The target here is a DUF5663 domain-containing protein from Nocardiaceae, and the sequence shown may be just one domain of it. Both the structures and the binding outcomes below come from computer predictions; nothing has been measured.

Target sequence: MTRRLADDPLLHDLVQVLSGKLPDLGAEAITDLAQVVYAELELRVGTRLAEGLSDSQLHDFEVLSDTGDEHGMARWLDTTVPHHRQLVRAIRTELIDETVEAVDRHT

The site is built almost entirely from helices. Its middle is greasy, with Leu43, Leu49, Leu53, Leu58, Phe61 and Trp76 close together and Leu33 and Val36 further along. Acidic residues surround that surface: Glu28, Asp32, Glu42, Asp55, Glu62 and Asp66. Another edge, around Ala102, Arg105 and His106, is more mixed, with a positive charge of its own.

The binder is a 66-residue minibinder with three helices. Helix 1 lays Phe9 and Phe13 over the greasy middle, while its lysines and arginine face the acids. Helix 2 brings Phe33 and Tyr37 to the Leu33 and Asp32 region, and helix 3 reaches the Arg105 edge through Glu48.

Starting binder: MLTKKKIRFIEKFAKLFGKEGGMERLVKAFLKFKEKYSGKFSPEFFEELFYIVPYKYYKKIKKIEQ

Computed backbone of the complex, before any changes:
């Protein structure tokens, strides 16, 4: 069963982590910022995966996606990129650190 | 450099996060945030933090300007 990355518990904590690291920013701004960071996380994960994939692997995923084979896409991800959860965690950490530093640098 | 195949993968993979493409979602979130908080943060902040926003549109803009 494919679990959407948007439903990943690690992603649900983003607001709490940013709130803790940027207490002066206010709850509404933190929530709005988290939406941007989450969207950037989506893009970075896809980009980082694409950088490591062969044309054949890209094609196989595209076929599964075009046919709407959600179970097949989940299996493809687990077999082709078995450490993708670690990758997501690493990118999430990078983005949080970059976000906090940028806010601190420019406020 | 991102090829056409890699860009298509990124867009299709992003739909696992939601119904809109990841680039489209990022652009919407960024522009909304920038509009709302432009008085609180400098233009340099938006350039530094969100430099990957509009990577796809940045490439398109560069091609049009050429």
């Amino acid at each position: 069963m494919t679990r959407r990355l948007a439903d990943d518990p690690l992603l649900h904590d983003l607001v709490q982590v940013l709130s803790g690291k940027l207490p002066d920013l206010g709850a509404e701004a933190i929530t709005d910022l988290a939406q941007v960071v989450y969207a950037e996380l989506e893009l970075r994960v896809g980009t980082r995966l694409a950088e490591g994939l062969s044309d054949s692997q890209l094609h196989d995923f595209e076929v599964l996606s075009d046919t709407g084979d959600e179970h097949g896409m989940a299996r493809w991800l687990d077999t082709t990129v078995p450490h993708h959860r670690q990758l997501v965690r690493a990118i999430r950490t990078e983005l949080i650190d970059e976000t906090v530093e940028a806010v601190d640098r420019h406020t | 450099m991102l090829t056409k195949k890699k860009i298509r993968f990124i867009e299709k993979f992003a739909k696992l996060f939601g119904k809109e493409g990841g680039m489209e979602r990022l652009v919407k979130a960024f522009l909304k945030f920038k509009e709302k908080y432009s008085g609180k943060f400098s233009p340099e902040f938006f350039e530094e933090l969100f430099y990957i926003v509009p990577y796809k549109y940045y490439k398109k803009i560069k091609k049009i300007e050429q």

Each candidate below changes the running best, meaning the best design so far, and is compared with it.

### Candidate 1: positions 25 and 33

The mutations are leucine in place of Arg25 and serine in place of Phe33, both on helix 2. Arg25 forms a salt bridge with the target's Glu42, and Phe33 sits against the target's Asp32, Leu33 and Val36.

This candidate is much less likely to bind, by the model, so the running best stays. The binder can no longer be placed reliably on the target, which leaves no new contacts to read. A likely reason is that the pair removes both a charge partner for Glu42 and a large greasy side chain, though the two losses can't be separated.

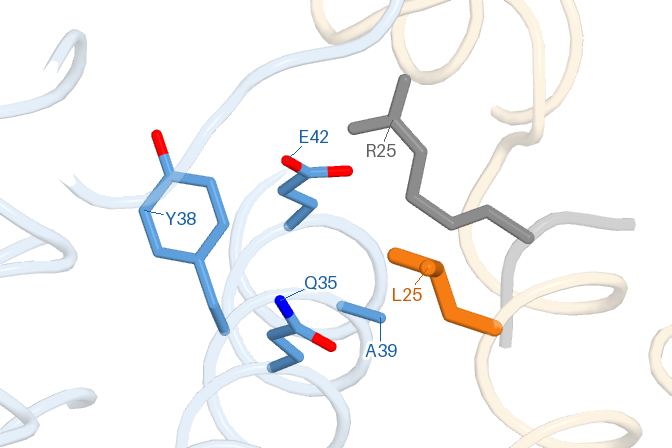
Close-up of leucine in place of Arg25 near target residues Gln35, Tyr38, Ala39 and Glu42, with the old side chain in gray, the new one in orange and the target's residues in blue. Each close-up shows one of several predicted models, with close polar atoms joined by dashes; some don't hold up in repeat predictions, and the text doesn't count them.

### Candidate 2: positions 12 and 25

Here isoleucine takes the place of Lys12 on helix 1, and lysine the place of Arg25. Lys12 forms salt bridges with the target's Glu62 and Asp66 and also lies against Glu62 and Ser65. Arg25 pairs with Glu42.

The model sees about the same likelihood of binding, and the running best is kept. Ile12 now rests on the target's Phe61 and Ser65, Lys25 has no lasting contact, and the binder's Phe13 loses its touch on Phe61. Perhaps the new greasy contact offsets the lost charge pairs, but the combined result can't confirm that.

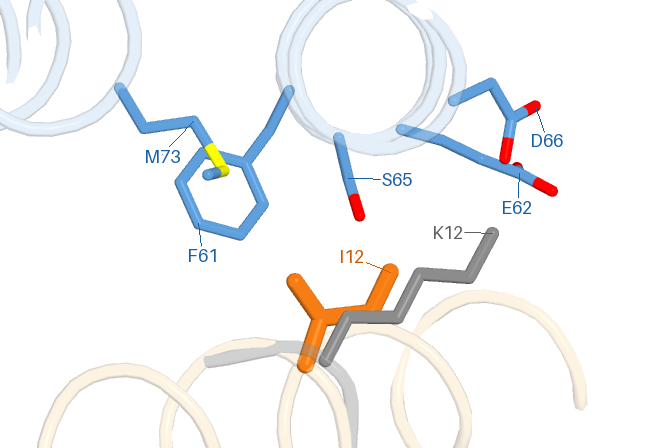
Close-up of isoleucine in place of Lys12, with target residues Phe61, Glu62, Ser65, Asp66 and Met73.

### Candidate 3: positions 6 and 65

The mutations are glutamine in place of Lys6 on helix 1 and lysine in place of Glu65 near the end of helix 3. Lys6 lies over the target's Ala50 and Leu58; Glu65 touches nothing on the target.

This one is more likely to bind, by the model, and becomes the new running best. The side chain of Gln6 hydrogen-bonds to the backbone of Ala50 and still packs there, while Lys65 remains out of contact. Nearby, the binder's Leu2 gains Thr47 and Lys5 gains Asp55. The new hydrogen bond is a plausible contributor, but position 65 changes too, so the credit stays shared.

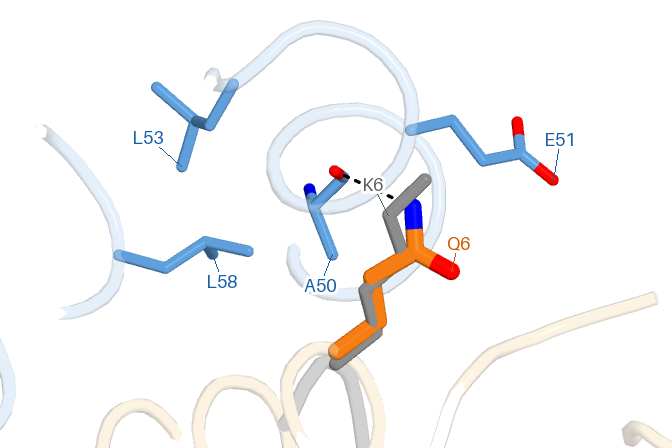
Close-up of glutamine in place of Lys6, with target residues Ala50, Glu51, Leu53 and Leu58.

### Candidate 4: positions 10 and 52

Valine replaces Ile10 on helix 1, and leucine replaces Ile52 on helix 3. Ile10 touches the target's Thr47 and Ala50, and Ile52 touches Glu40.

By the model, binding is about as likely as before, so the running best does not change. Val10 shifts to Gly46, and Leu52 keeps Glu40. Leu2 picks up Glu51 as Lys5 lets go of Asp55. Both mutations keep a greasy side chain of similar size, which probably explains the small effect.

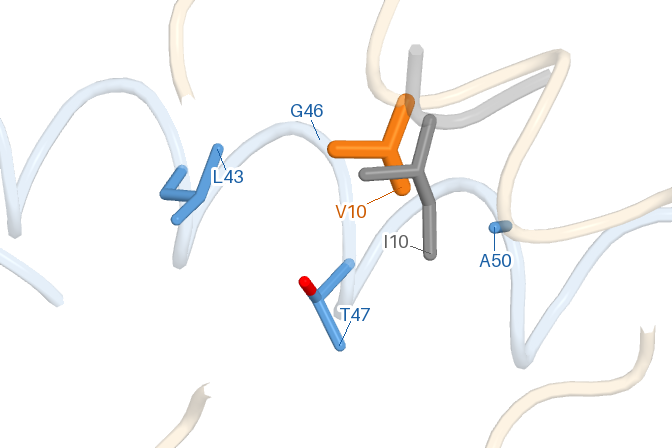
Close-up of valine in place of Ile10, with target residues Leu43, Gly46, Thr47 and Ala50.

### Candidate 5: positions 10 and 17

Methionine goes in place of Ile10 and valine in place of Phe17, both on helix 1. Ile10 again covers Thr47 and Ala50, while Phe17 lies against the target's Arg3 and Glu42.

The candidate is less likely to bind, by the model, and is dropped. Met10 spreads over Leu43, Gly46 and Thr47. Val17 keeps Glu42, and its backbone hydrogen-bonds to Arg3. Elsewhere, Lys12 loses its salt bridge with Glu62 and Phe13 loses Leu77. Those side losses may matter more than the direct contacts, but which mutation causes them is unclear.

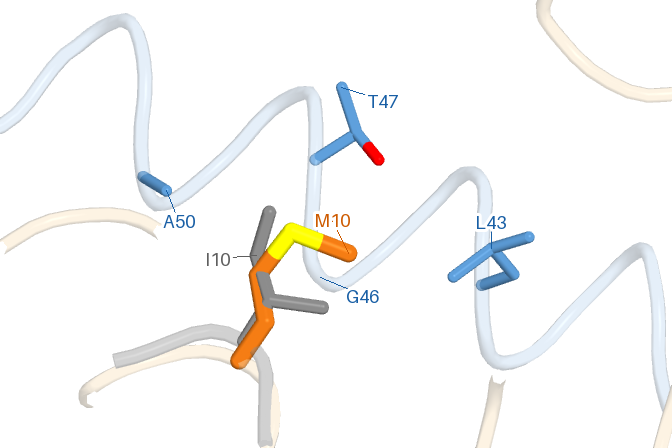
Close-up of methionine in place of Ile10, with target residues Leu43, Gly46, Thr47 and Ala50.

### Candidate 6: positions 2 and 48

The mutations are phenylalanine in place of Leu2, in the loop before helix 1, and tyrosine in place of Glu48 on helix 3. Leu2 touches the target's Thr47. Glu48 packs against Ala102, forms a salt bridge with Arg105 and hydrogen-bonds to His106.

The model rates it less likely to bind, and the running best remains. Phe2 holds Thr47 and adds Glu51, and Phe17 gains Leu5, but Tyr48 keeps only Ala102. Losing the negative charge opposite Arg105 is the likeliest cost, although position 2 changes as well.

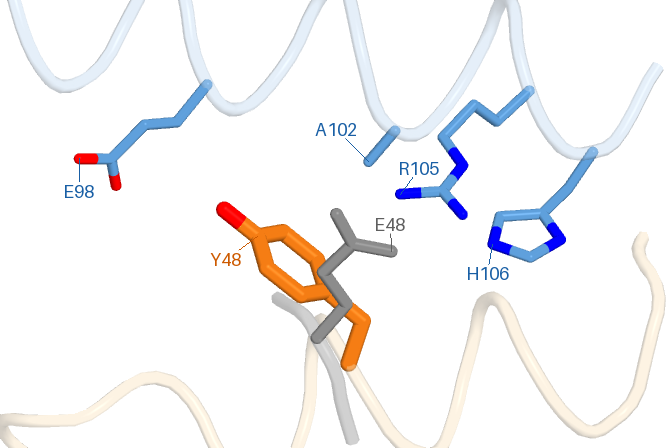
Close-up of tyrosine in place of Glu48, with target residues Glu98, Ala102, Arg105 and His106.

### Candidate 7: positions 25 and 54

Lysine takes the place of Arg25 again, this time with phenylalanine in place of Pro54 on helix 3. Arg25 packs on the target's Tyr38 and forms a salt bridge with Glu42; Pro54 makes no contact with the target.

This candidate is more likely to bind, by the model, and becomes the running best. Lys25 keeps the salt bridge and packs on Glu42, Phe54 stays out of contact, and the neighboring Ile52 reaches Glu98. Lysine preserves the charge that Glu42 calls for, but the contacts don't show where the improvement comes from.

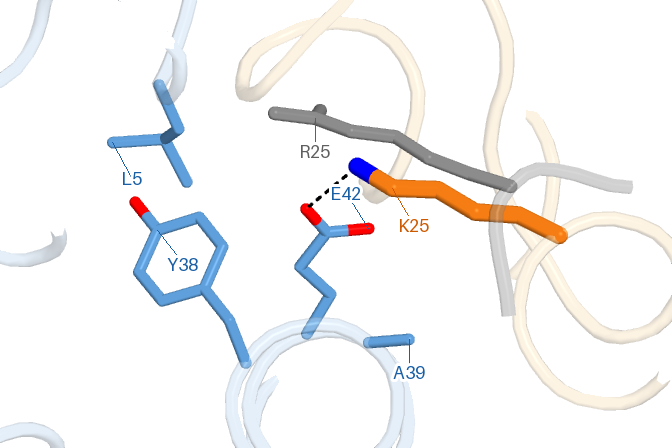
Close-up of lysine in place of Arg25, with target residues Leu5, Tyr38, Ala39 and Glu42.

### Candidate 8: positions 12 and 23

Isoleucine is tried once more in place of Lys12, now with leucine in place of Met23 at the start of helix 2. Lys12 has its salt bridges with Glu62 and Asp66, and Met23 only grazes the target's Leu43.

Binding is less likely, by the model, and the running best holds. Ile12 lies on Phe61, Glu62 and Ser65, and Leu23 still only grazes Leu43. Phe13 loses both Phe61 and Leu77. A greasy side chain can't answer the two acids, which probably hurts, though Met23 changes at the same time.

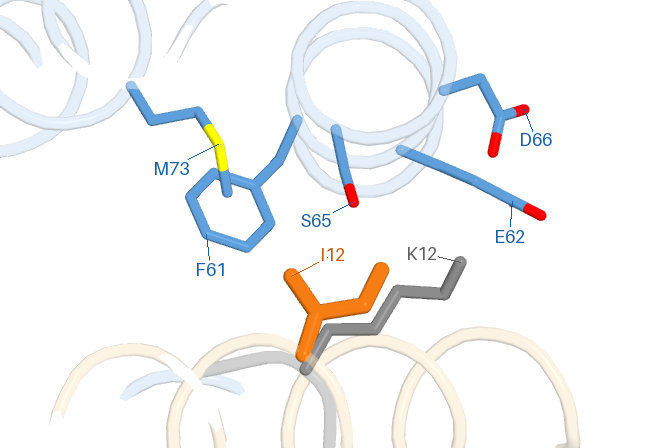
Close-up of isoleucine in place of Lys12 in this second pairing, with target residues Phe61, Glu62, Ser65, Asp66 and Met73.

### Candidate 9: positions 25 and 49

The mutations are glutamine in place of Lys25 and histidine in place of Leu49 on helix 3. Lys25 packs on and forms a salt bridge with Glu42, and Leu49 touches the target's Leu33.

The result is less likely to bind, by the model, so it is not carried forward. Gln25 loses touch with the target. His49 gains Glu98, Thr99 and Ala102, including a hydrogen bond to Thr99, and a few contacts appear near the second loop. Lys12, Phe13 and Leu26 each lose one. The missing charge at position 25 is a reasonable suspect, and extra contacts at position 49 don't make up the difference.

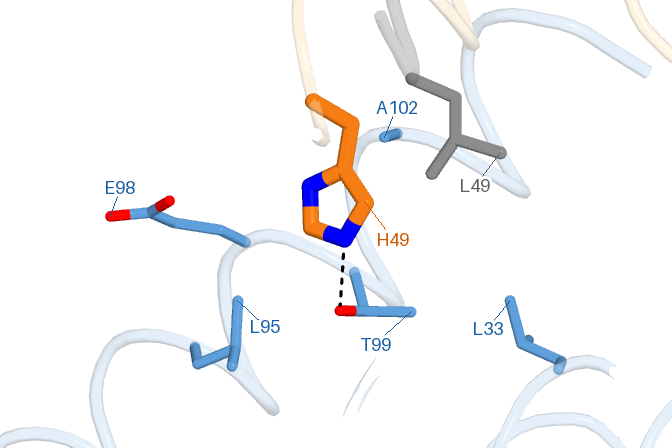
Close-up of histidine in place of Leu49, with target residues Leu33, Leu95, Glu98, Thr99 and Ala102.

### Candidate 10: positions 9 and 48

Leucine replaces Phe9 on helix 1, and aspartate replaces Glu48. Phe9 is in the thick of the greasy surface, touching Gly46, Leu49, Ala50, Leu53, Leu58, Phe61 and Trp76. Glu48 has Ala102, Arg105 and His106.

By the model it is much less likely to bind, and the running best stays. Leu9 reaches only Leu58 and Glu62, while Leu2 and Gln6 lose their contacts. Asp48 keeps its salt bridge with Arg105 and its hydrogen bond to His106. The smaller side chain at position 9 probably leaves much of the greasy surface uncovered.

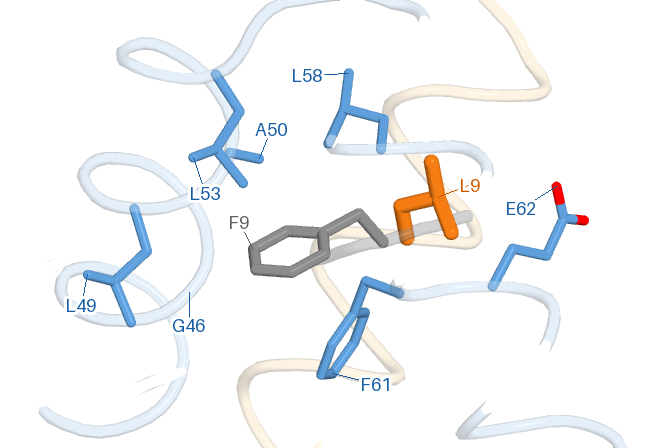
Close-up of leucine in place of Phe9, with target residues Gly46, Leu49, Ala50, Leu53, Leu58, Phe61 and Glu62.

### Candidate 11: positions 5 and 37

Arginine goes in place of Lys5 on helix 1, and leucine in place of Tyr37 at the end of helix 2. Lys5 rests on the target's Leu58. The side chain of Tyr37 hydrogen-bonds to Asp32 and to the backbone of Glu28 and Ala29, and it packs on Ala29 and Asp32.

The candidate is much less likely to bind, by the model, and is set aside. Arg5 keeps Leu58 and adds Asp55, whereas Leu37 keeps only Ala29. Leucine has no polar group to replace those hydrogen bonds, which is the likelier source of the drop, although position 5 can't be ruled out.

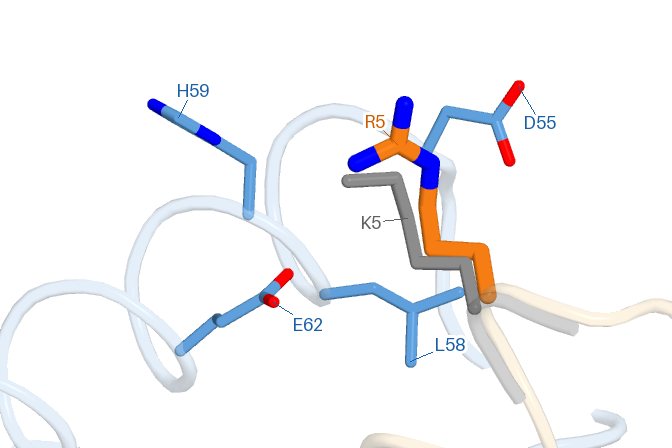
Close-up of arginine in place of Lys5, with target residues Asp55, Leu58, His59 and Glu62.

### Candidate 12: positions 12 and 37

Isoleucine in place of Lys12 comes with arginine in place of Tyr37. Lys12 pairs with Glu62 and Asp66, and Tyr37 has the hydrogen bonds and packing just described.

It is much less likely to bind, by the model, and the running best is unchanged. Arg37 forms salt bridges with both Glu28 and Asp32, and Ile12 touches Phe61, Glu62 and Ser65. Phe9 loses Trp76 and Phe13 loses Phe61. Charge pairing at position 37 apparently doesn't replace what tyrosine offers, an aromatic ring with a polar end, though Lys12 is missing too.

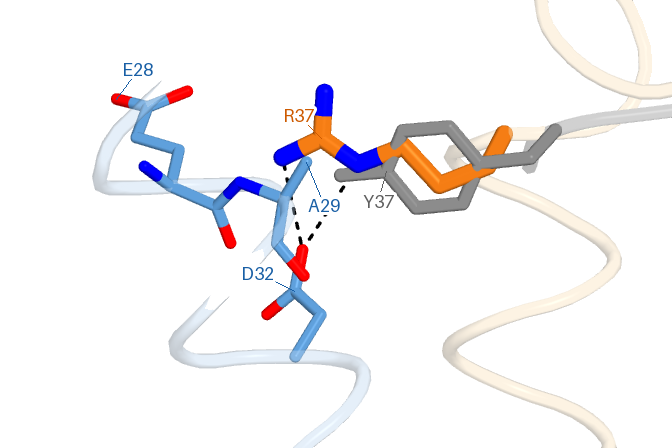
Close-up of arginine in place of Tyr37, with target residues Glu28, Ala29 and Asp32.

### Candidate 13: positions 9 and 48

Leucine in place of Phe9 returns, now with valine in place of Glu48. The old contacts are the same as in the earlier test of this pair of positions: the greasy middle for Phe9, and Ala102, Arg105 and His106 for Glu48.

The model again calls it much less likely to bind, and the running best stays. Leu9 once more has only Leu58 and Glu62. Val48 packs on Ala102 and His106 but has no charge for Arg105. The shared feature of the two candidates is the shrunken side chain at position 9, which makes it the leading suspect without proving it.

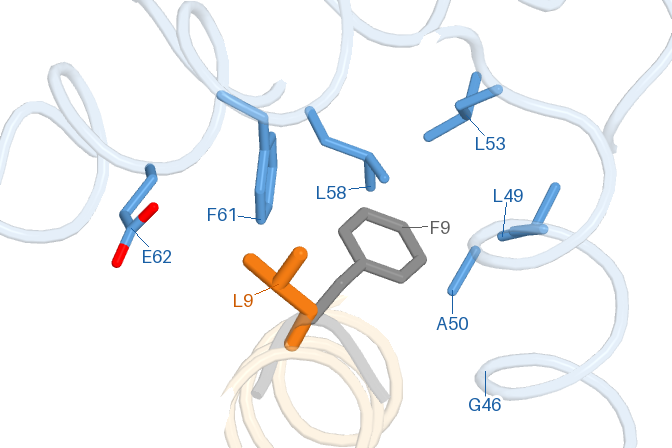
Close-up of leucine in place of Phe9 in this second pairing, with target residues Gly46, Leu49, Ala50, Leu53, Leu58, Phe61 and Glu62.

### Candidate 14: positions 14 and 33

The mutations are asparagine in place of Ala14 on helix 1 and aspartate in place of Phe33. Ala14 is only just within reach of the target's Glu42, and Phe33 lies on Asp32, Leu33 and Val36.

This is much less likely to bind, by the model, and is not kept. The model finds no dependable placement for the binder, so its contacts can't be compared. An acidic side chain next to the target's Asp32 and greasy Leu33 is a poor chemical match, which may be the reason, with Asn14 as a possible accomplice.

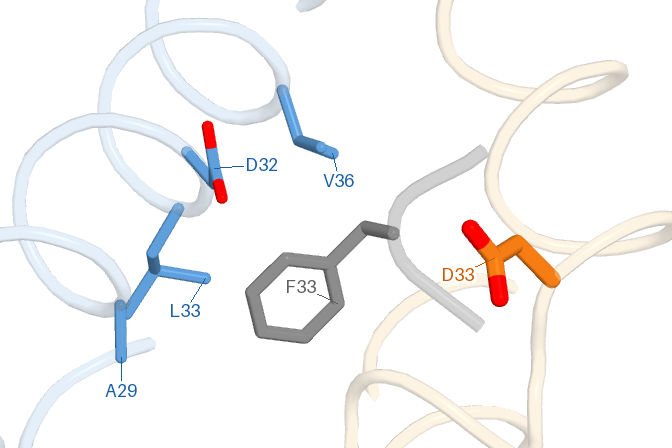
Close-up of aspartate in place of Phe33, laid onto the earlier design's pose, with target residues Ala29, Asp32, Leu33 and Val36.

### Candidate 15: position 17

A single mutation this time: alanine in place of Phe17. Phe17 packs on the target's Leu5 and Glu42, and its backbone hydrogen-bonds to the backbone of Leu5.

The chance of binding is about the same, by the model, and the running best is retained. Ala17 has no steady contact with the target. Lys12 loses Glu62 and Phe13 loses Leu77, while Tyr57 on helix 3 gains Arg44 and Thr47. Those gains may balance the losses. With nothing else changed, the phenylalanine looks dispensable in this background.

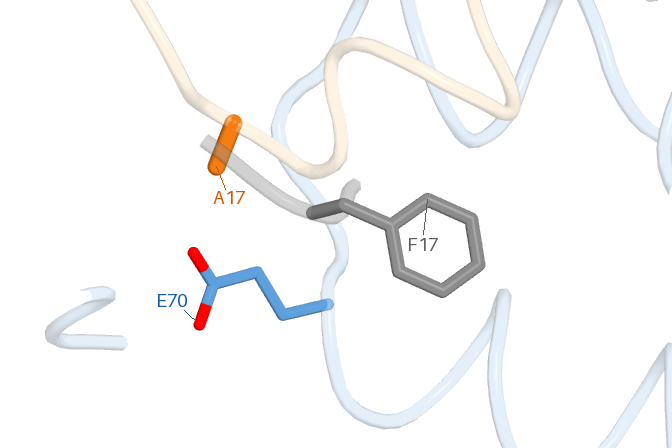
Close-up of alanine in place of Phe17, with the old binder laid onto the new pose and target residue Glu70 drawn.

### Candidate 16: position 59

Another single mutation puts glutamate in place of Lys59 on helix 3. Lys59 has no steady contact with the target.

It is more likely to bind, by the model, and becomes the running best. Glu59 doesn't touch the target either. On helix 1, Phe13 trades Leu77 for Leu5, and Phe17 gains Ala6 and Leu11. The credit belongs to this mutation, but the contacts don't explain how it works. One guess is that a negative charge eases the crowding of positive ones in a lysine-rich helix.

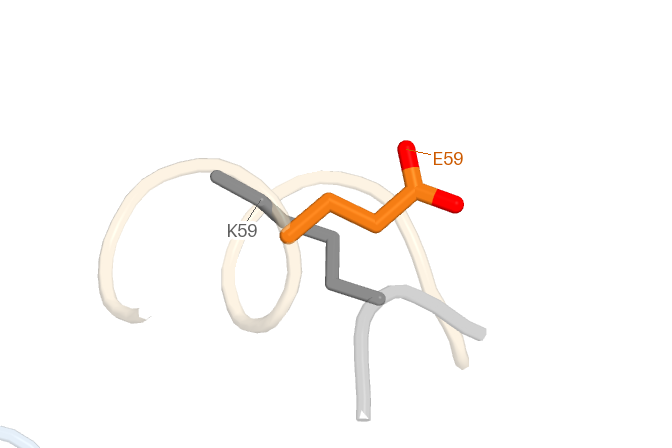
Close-up of glutamate in place of Lys59, where no target residue is close enough to be drawn.

### Candidate 17: positions 33 and 61

Tryptophan takes the place of Phe33, and asparagine the place of Ile61 on helix 3. Phe33 has Asp32, Leu33 and Val36, and Ile61 packs on the target's Glu51.

The candidate is much less likely to bind, by the model, so the running best stands. Trp33 keeps all three contacts and adds a side-chain hydrogen bond to the backbone of Ala29. Asn61 touches nothing, Tyr58 loses Glu40, and Phe17 loses Ala6. The damage may come from the helix 3 side, but the bulk of tryptophan could also be at fault.

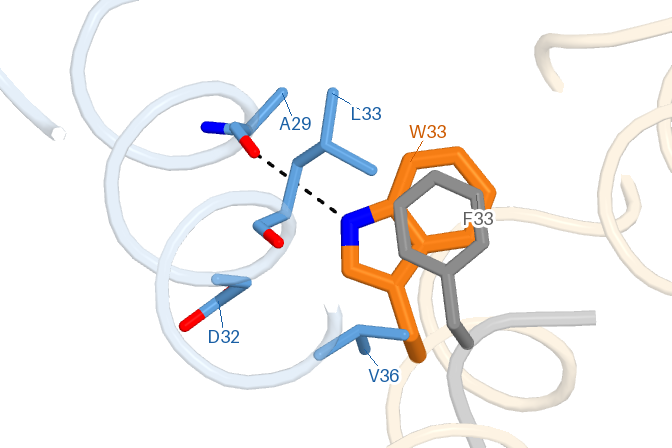
Close-up of tryptophan in place of Phe33, with target residues Ala29, Asp32, Leu33 and Val36.

### Candidate 18: positions 14 and 26

Arginine goes in place of Ala14 and methionine in place of Leu26 on helix 2. Ala14 just grazes Glu42 and Leu43, and Leu26 packs on the target's Ala39, Glu40 and Leu43.

Binding is much less likely, by the model, and the running best is kept. Arg14 forms a salt bridge with Glu42 and packs on Leu43, and Met26 holds all the contacts of Leu26. Yet Lys12 loses Glu62, and Phe17 loses Ala6 and Leu11. A large side chain where a small one sat may push its neighbors aside, though Met26 may share the blame.

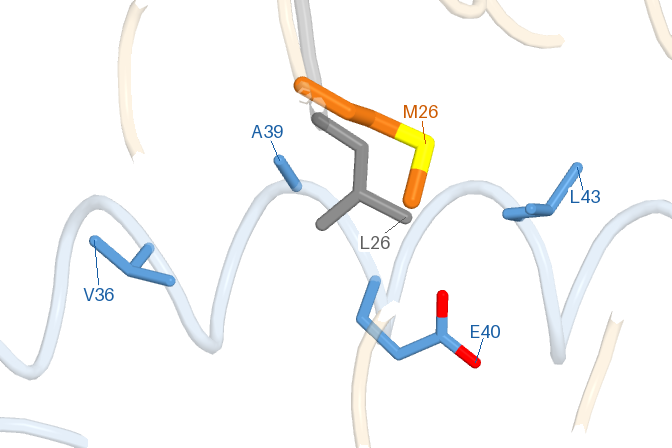
Close-up of methionine in place of Leu26, with target residues Val36, Ala39, Glu40 and Leu43.

### Candidate 19: positions 8 and 33

Glutamate replaces Arg8 on helix 1, and leucine replaces Phe33. Arg8 packs on and forms a salt bridge with the target's Glu62, while Phe33 has its usual three neighbors.

The model puts it at about the same likelihood of binding, so the running best remains. Leu33 keeps Asp32, Leu33 and Val36 on the target. Glu8 places a like charge close to Glu62, which should be unfavorable, and Lys12 no longer packs there. Lys32 gains a salt bridge with Asp32, which may compensate; the contacts don't settle why the net change is so small.

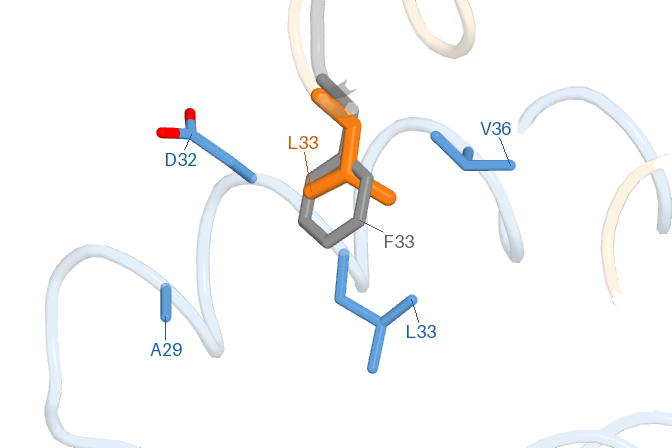
Close-up of leucine in place of Phe33, with target residues Ala29, Asp32, Leu33 and Val36.

### The best design overall

The best design is the one set by glutamate at position 59. It differs from the start by Gln6, Lys25, Phe54, Glu59 and Lys65, and is much more likely to bind than the start, by the model, with a confidently predicted interface.

Final binder: MLTKKQIRFIEKFAKLFGKEGGMEKLVKAFLKFKEKYSGKFSPEFFEELFYIVFYKYYEKIKKIKQ

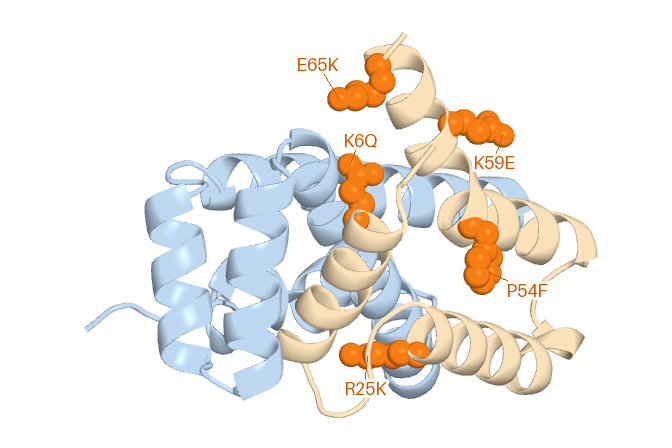
The whole final complex, with the target in pale blue, the binder in pale orange and the side chains that differ from the start as orange spheres.

### What this target wants from a binder

The predictions favor a large aromatic side chain at binder position 9, over the target's Leu49, Leu53, Leu58, Phe61 and Trp76. Leucine there goes with a large drop in both pairings tried. Position 37 favors tyrosine, since neither leucine nor arginine holds up, though each came with a second mutation. Position 33 favors a greasy side chain against Leu33 and Val36: leucine is tolerated in its one pairing, serine and aspartate accompany failed placements, and tryptophan's result is clouded by its partner.

Around that core, positive charge suits the acids. Lysine at position 25 is the best supported choice opposite Glu42, while leucine and glutamine appear only in candidates that do worse. Lysine at position 12 is the safer choice near Glu62 and Asp66, as isoleucine ranges from neutral to much worse depending on its partner. At position 48 the predictions lean toward glutamate, facing Arg105 and His106, but every test there has a confounding partner. Position 6 does well with glutamine, which can bond to the backbone of Ala50.

Some places are forgiving. Position 17 accepts alanine on its own, and position 10 seems to accept valine. Position 14 is best left small, judging from two confounded tests. What to avoid is shrinking the central aromatic, putting acid or small polar groups on the greasy patch, and assuming that a new salt bridge or more contacts will pay for a lost anchor. Residues away from the interface deserve attention too: the change at position 59 helps in the predictions without touching the target at all.